The target is a DUF5615 domain-containing protein from Deinococcus.

Target sequence: MNPHGYLLDENLSPRLRLGFAEEWRVVHARELGDQPTDLALWEYARAERLVLVTKDADFTDMALLQGHPPPWVVRLHCGNLRARDMRLFLEAHWQTVEARLPECGVINVYPDRVEGLILAAGP

Starting nanobody, numbered sequentially like the target: QVQLVETGGGLVQAGGSLRLSCATSGFNVSFRAMGWYRQAPGKERELVASITSGGNANYADSVKGRFTISRDNAKNTISLEMNSLKPDDTAVYYCNIRSPFGRPGDNWGQGTQVTVSS

Folding the sequences together gives this model.
């Protein structure tokens, strides 16, 4: 089962989508309404088979509880970066992130490494 | 080791058709976005068509409506069906991995020559 696109969490700049190739569906949390809850973002990403890009541990916790993708969670451990620097951060690591998809349900991206987690077996 | 082998090029009259094939190995193509690129003599390599792992395709304006990219994950191949060919389509054609941010992979095949005569 392959991801169909990306969902950017509300604390990531909407301008980050400008760095993505045109063939990818990229949705920003603000497009889903005024201040959507973490659960609403989760359920949308699950139903639409999206990779949830976030800085929050809460989505990682939700992935562990569910035990299987979709959604996939890419958690960024980079602090507060402006959109340009965030794009450069993602571009520097993205080949390694893609190597973990779709097998890893959670992918942690640090400045110096990428760590993937295969979730517990689902059905 | 990522490997990409392009085939299916040749000489064709304007208005004709060709189908290019890209055999991939050294990575799981099913999980990758892929692109077809072309390079005419003296010009930079340009993206012609791309396809996500989920099957969503995009095309350069110059080929839209004439070219169709497809993938066959069971055969580890990406194809480009080219119809209504024009002399301006003459180039060496390459396939490659395409990152979500539009960057091709670091490894290129030898490509396949497409020559369209008027």

All structures and changes in binding reported here were predicted, not measured.

The first step changed the binder's Ala33 to Met in CDR1 and Ser53 to Glu in CDR2. Predicted affinity fell below that of the starting design, which remained the lead. Ala33 had grazed target Trp24, and Ser53 had rested against target Asn2. The variant could not be placed reliably, so its contacts offered no explanation, although both longer side chains would have needed more room.

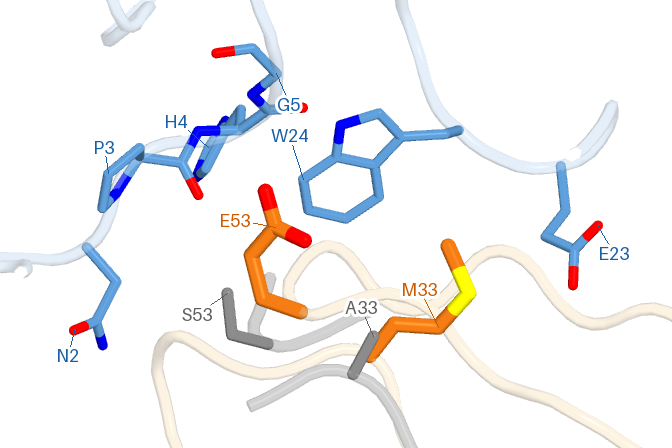
Ala33 to Met and Ser53 to Glu near target Asn2 and Trp24, with old side chains in gray, new ones in orange and target residues in blue. Only one of the repeated predictions is pictured each time, with dashes for its possible hydrogen bonds; the text counts only contacts that most of the models share.

Step 2 combined Thr52 to Leu in CDR2 with Pro100 to Ala in CDR3. Predicted binding improved greatly, and both mutations were carried forward. Leu52 lay against target Glu23 and Trp24 as threonine had, but offered more nonpolar surface. Ala100 kept proline's backbone hydrogen bond to target Ala21, traded contact with Trp94 for Trp24, and added a backbone hydrogen bond to Glu98. Unlike proline, alanine has a backbone NH to donate, which may have helped. The binder's Ser99 and Pro104 also gained hydrogen bonds, to target Glu98 and Gln95 respectively. Neither mutation could be credited alone.

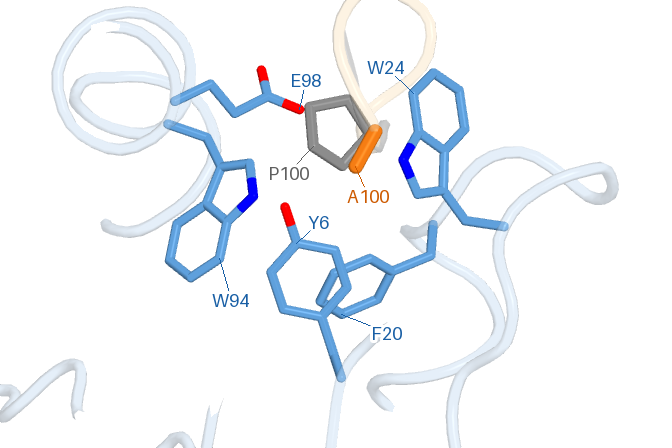
Pro100 to Ala among target Tyr6, Phe20, Trp24, Trp94 and Glu98.

Following Leu52 to Thr and Ser99 to Asn in step 3, the complex showed impaired binding in the model, and the current lead was kept. The restored threonine still touched target Glu23 and Trp24. In CDR3, Asn99 lost serine's hydrogen bond to target Glu98 and made only glancing contacts. Either that change or the smaller nonpolar surface at position 52 could have been responsible.

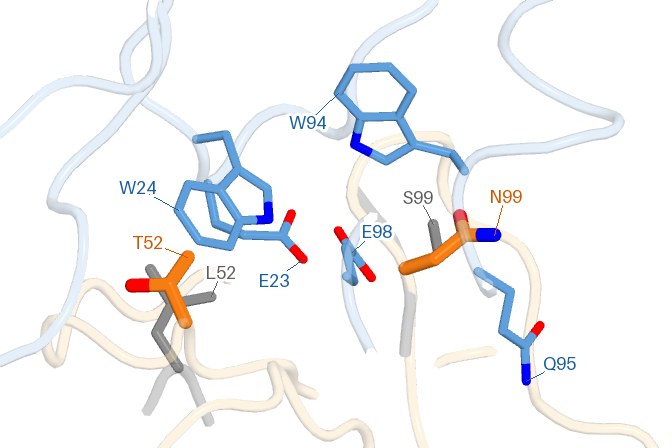
Leu52 to Thr and Ser99 to Asn with target Glu23, Trp24, Gln95 and Glu98.

In step 4, the predicted effect of Ser50 to Asn in CDR2 was strongly detrimental, so serine stayed. Both residues hydrogen-bonded to target Glu23, and asparagine pressed against it as well. Some contacts appeared elsewhere, while the bond from the binder's Pro104 to target Gln95 disappeared. These shifts did not explain so large a loss, though the larger amide may have fitted poorly beside the glutamate.

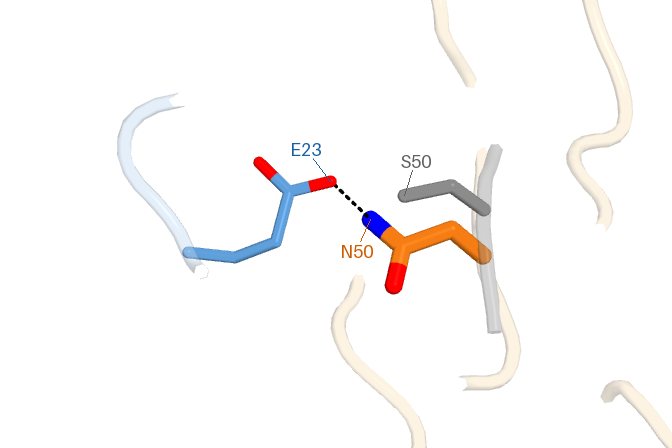
Ser50 to Asn beside target Glu23.

Step 5 changed Arg98 to Tyr in CDR3. Computed affinity stood far below that of the current lead, and the mutation was discarded. Arginine had formed a salt bridge with target Glu23 and leaned on Trp24. Tyrosine touched both and hydrogen-bonded to the glutamate, but carried no charge. This single mutation suggested that a neutral hydrogen bond was a poor substitute for the ion pair.

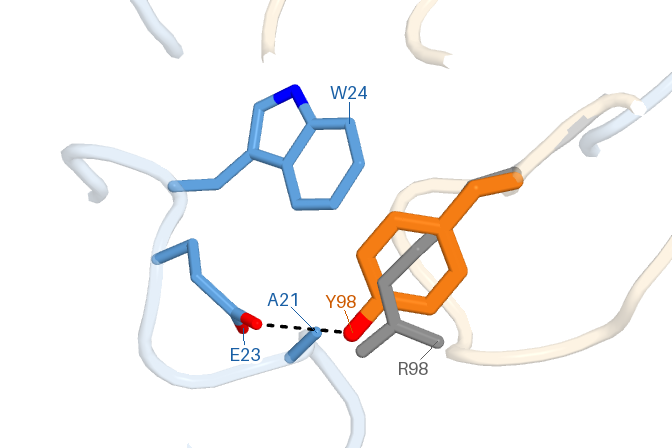
Arg98 to Tyr near target Ala21, Glu23 and Trp24.

Step 6 paired Leu52 to Tyr with Ser53 to Leu. Predicted binding was greatly weakened relative to the current lead, which was retained. Leu52 had covered target Glu23 and Trp24, while Ser53 had only brushed Asn2. No dependable binding geometry emerged, leaving crowding by two enlarged CDR2 neighbors as just one possibility.

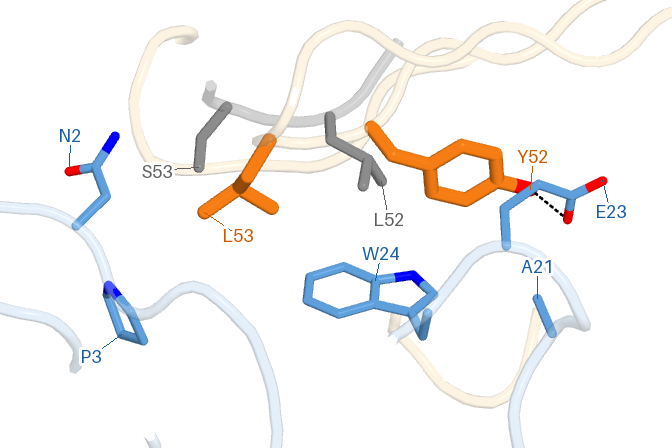
Leu52 to Tyr and Ser53 to Leu near target Asn2, Glu23 and Trp24.

Following Arg32 to Asn in CDR1 and Arg98 to Asn in step 7, modelled binding was severely impaired, and both arginines were kept. Arg32 had lain against target Glu98, and Arg98 had paired with target Glu23. The variant's position was uncertain, but removing two positive charges that faced glutamates plausibly cost electrostatic attraction.

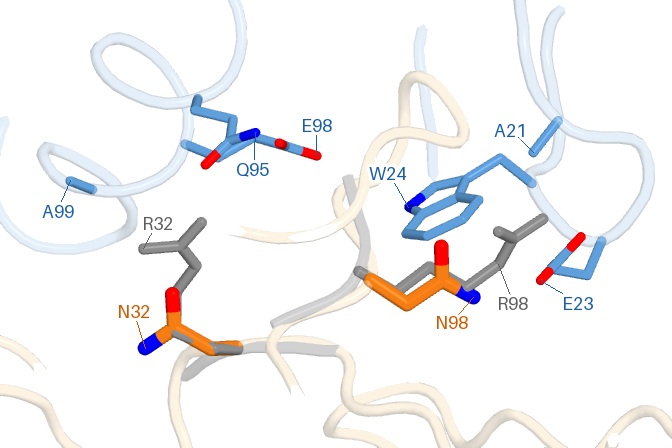
Arg32 to Asn and Arg98 to Asn near target Glu23, Trp24 and Glu98, with the variant laid onto the earlier design's pose.

In step 8, the predicted effect of Gly105 to Ser in CDR3 was favorable, and the variant became the current lead. Both residues merely skimmed target Gln95, and the binder's Phe31 lost a contact with target Asn2, so the contacts did not account for the gain. Serine allows fewer backbone conformations than glycine and may have steadied the loop.

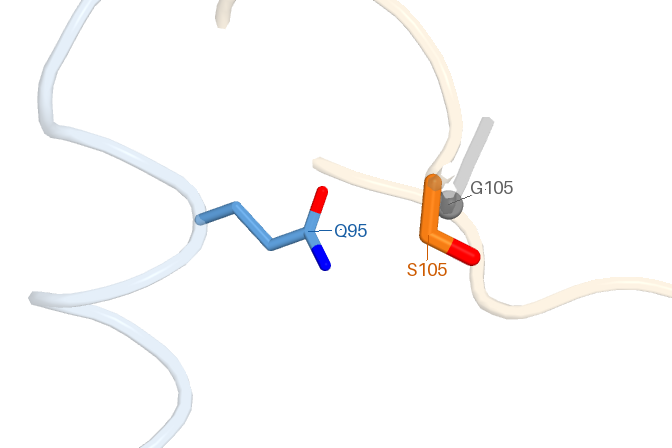
Gly105 to Ser beside target Gln95.

Step 9 introduced Gly54 to His in CDR2 and Phe101 to Ile in CDR3. Predicted affinity rose above that of the current lead, and both were adopted. Glycine had made no lasting contact, whereas His54 reached target His4, and neighboring Ser53 gained a backbone hydrogen bond to target Asn2. Ile101 gave up phenylalanine's contacts with target Leu16, Gly19 and Arg87 but kept Phe20, Leu90, Glu91 and Trp94. A branched aliphatic side chain appeared sufficient for this largely hydrophobic patch, although the gain could have come from either mutation.

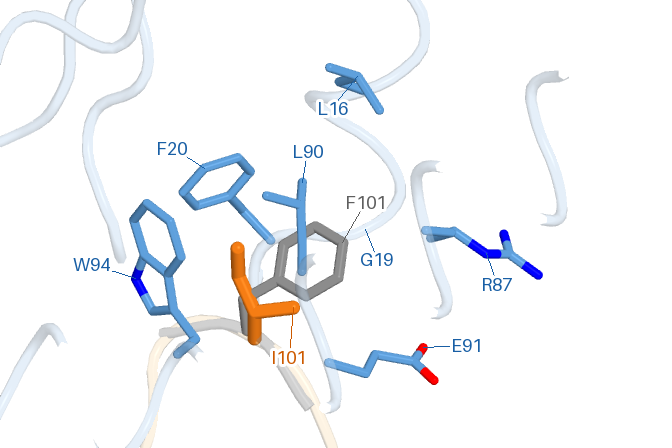
Phe101 to Ile among target Leu16, Gly19, Phe20, Arg87, Leu90, Glu91 and Trp94.

Step 10 combined Arg98 to Gly with Ser99 to Ile. Predicted binding weakened sharply, and neither was retained. The pair removed the side chains that had formed the salt bridge to target Glu23 and a hydrogen bond to target Glu98. The model could not settle on an arrangement for the variant, but the outcome agreed with the earlier replacements of Arg98.

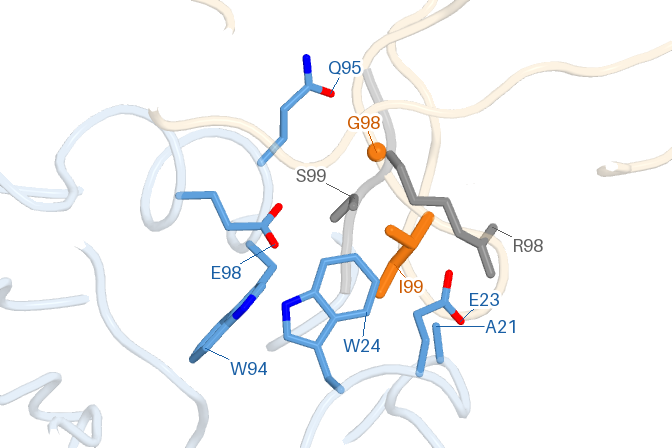
Arg98 to Gly and Ser99 to Ile near target Glu23, Trp24 and Glu98.

Following Ile101 to Lys and Asn107 to Gly in step 11, the complex showed greatly impaired binding in the prediction, and the current lead stood. Asn107, in CDR3, had made no stable target contact, whereas Ile101 had nestled against target Phe20, Leu90 and Trp94. Without a trustworthy structure the cause stayed open: a charge may have been unwelcome on that patch, or glycine may have loosened the loop.

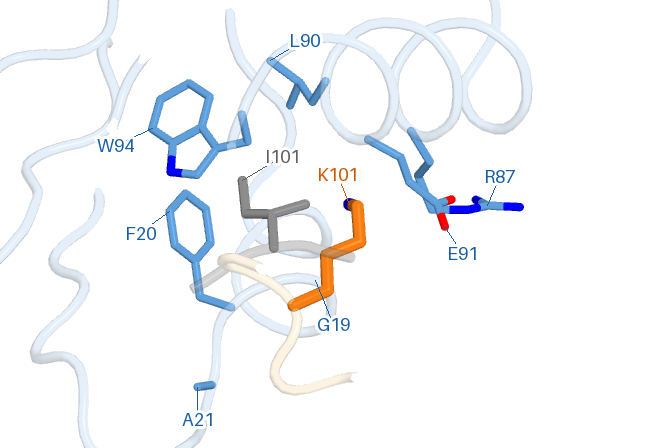
Ile101 to Lys near target Phe20, Leu90, Glu91 and Trp94.

In step 12, the computed effect of Ala100 to Thr was detrimental, so alanine stayed. Threonine preserved the backbone bonds to target Ala21 and Glu98, added hydrogen bonds to Trp24 and Glu98, and touched Tyr6, Phe20 and Trp94. However, the binder's Ala33 and Arg98 lost contact with target Trp24, and Ser99 lost its bond to Glu98. The branched side chain seemed to gain its contacts at its neighbors' expense.

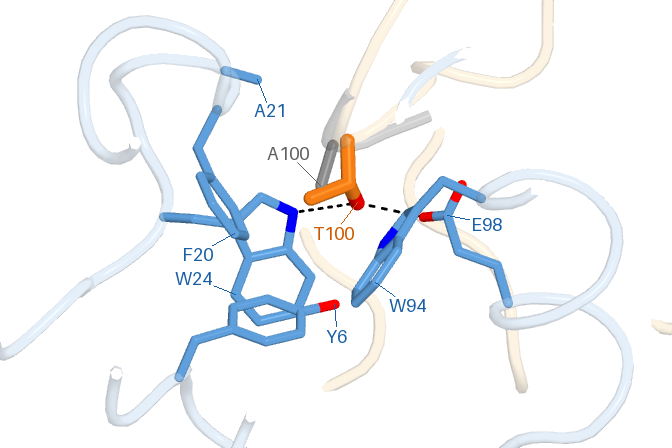
Ala100 to Thr among target Tyr6, Phe20, Ala21, Trp24, Trp94 and Glu98.

Step 13 changed Ser53 to Tyr and His54 to Leu. Predicted affinity stood below that of the current lead, and both were dropped. Tyr53 touched target Asn2 and Pro3, exchanging the backbone bond to Asn2 for a hydrogen bond to the Pro3 backbone. Leu54 still met target His4. Meanwhile, the binder's Arg32 lost its salt bridge with target Glu98 and Phe31 lost contact with target Glu103, suggesting that changes in CDR2 had disturbed CDR1.

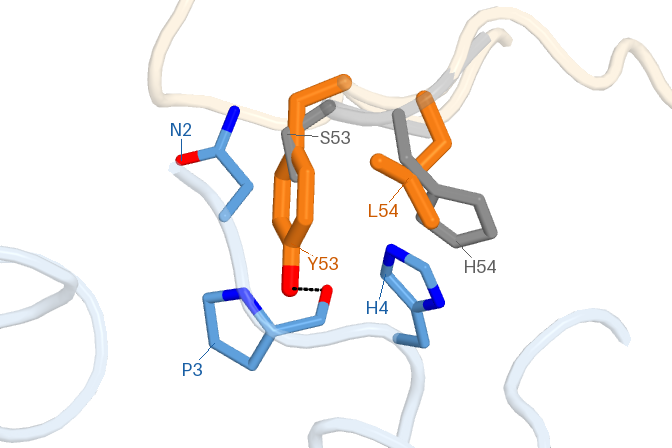
Ser53 to Tyr and His54 to Leu beside target Asn2, Pro3 and His4.

Step 14 paired Phe31 to Val in CDR1 with His54 to Leu. Predicted binding was much weaker, leaving the current lead in place. Phenylalanine had spanned target Pro102 and Glu103, while the smaller valine touched Pro102 and Asn2. Leu54 again met target His4. The binder's Ser53 lost its hold on target Asn2, and Arg32 lost its salt bridge. A new bridge from binder Arg103 to target Glu91 apparently did not compensate. The steeper decline than in step 13 hinted that the aromatic ring mattered, without isolating it.

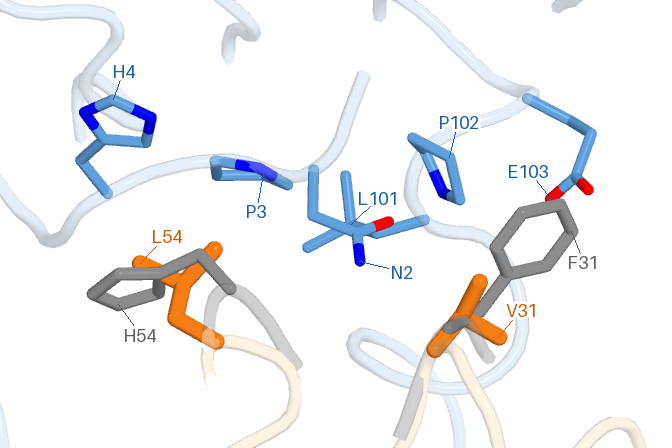
Phe31 to Val and His54 to Leu near target Asn2, His4, Pro102 and Glu103.

Following Leu52 to Tyr and Ile101 to Leu in step 15, modelled binding was heavily impaired, and neither was carried forward. The original residues had each covered a target tryptophan, Trp24 and Trp94 respectively, but the variant's contacts could not be established. Tyr52 was the likelier cause because it had also featured in step 6, although leucine's different branching at position 101 could have contributed.

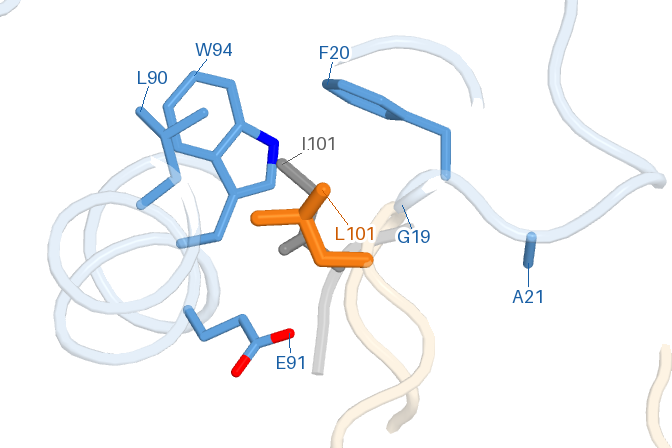
Ile101 to Leu near target Phe20, Leu90, Glu91 and Trp94.

In step 16, the predicted effect of Ser99 to Val was about neutral, and the current lead was kept. Valine replaced the hydrogen bond to target Glu98 with a contact to Gln95. The binder's Arg32 lost its salt bridge but gained contact with target Ala99. Neither polar interaction therefore appeared indispensable.

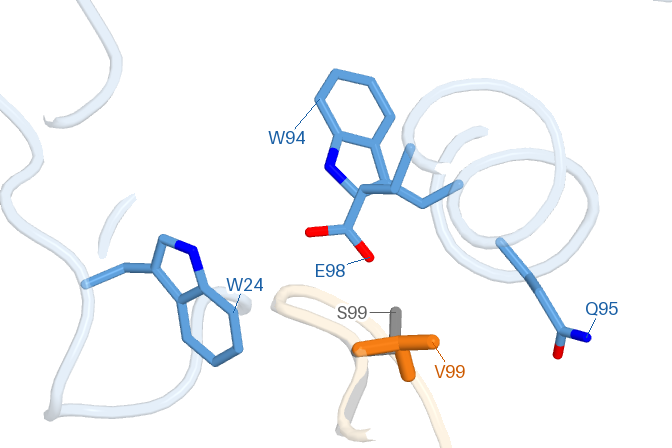
Ser99 to Val near target Trp94, Gln95 and Glu98.

The best design came from step 9 and carried Thr52 to Leu, Gly54 to His, Pro100 to Ala, Phe101 to Ile and Gly105 to Ser. It had a confidently modelled interface and was predicted to bind far better than the starting nanobody.

Final sequence: QVQLVETGGGLVQAGGSLRLSCATSGFNVSFRAMGWYRQAPGKERELVASILSHGNANYADSVKGRFTISRDNAKNTISLEMNSLKPDDTAVYYCNIRSAIGRPSDNWGQGTQVTVSS

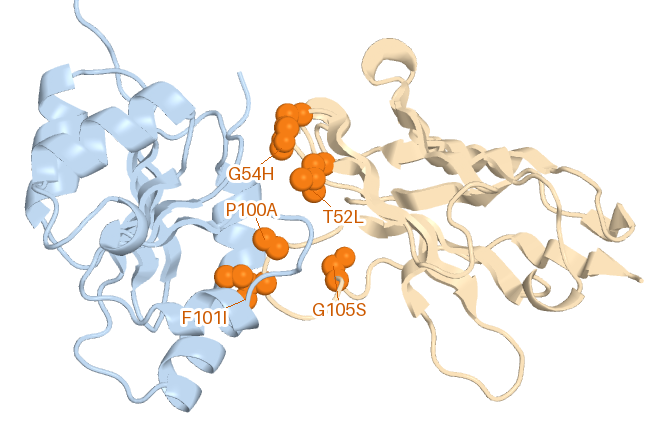
The whole final complex, with the target in pale blue, the binder in pale orange and side chains that differ from the start as orange spheres.

The predictions favored a binder that met target Glu23 with a positive charge at position 98 and a small hydroxyl at position 50, the two preferences most clearly shown by single mutations. They also favored alanine at 100, with its backbone bonded to target Ala21 and Glu98, and serine over glycine at 105. Paired mutations supported leucine at 52 against target Trp24, isoleucine at 101 against target Phe20, Leu90 and Trp94, and histidine at 54 beside target His4. Phe31 against target Pro102 and Arg32 near target Glu98 appeared worth keeping, while position 99 accepted serine or valine.

The predictions disfavored removing Arg98 or enlarging Ser50 or Ala100, even when the replacement added contacts. Less certainly, they argued against tyrosine at 52, larger residues at 53 and lysine at 101.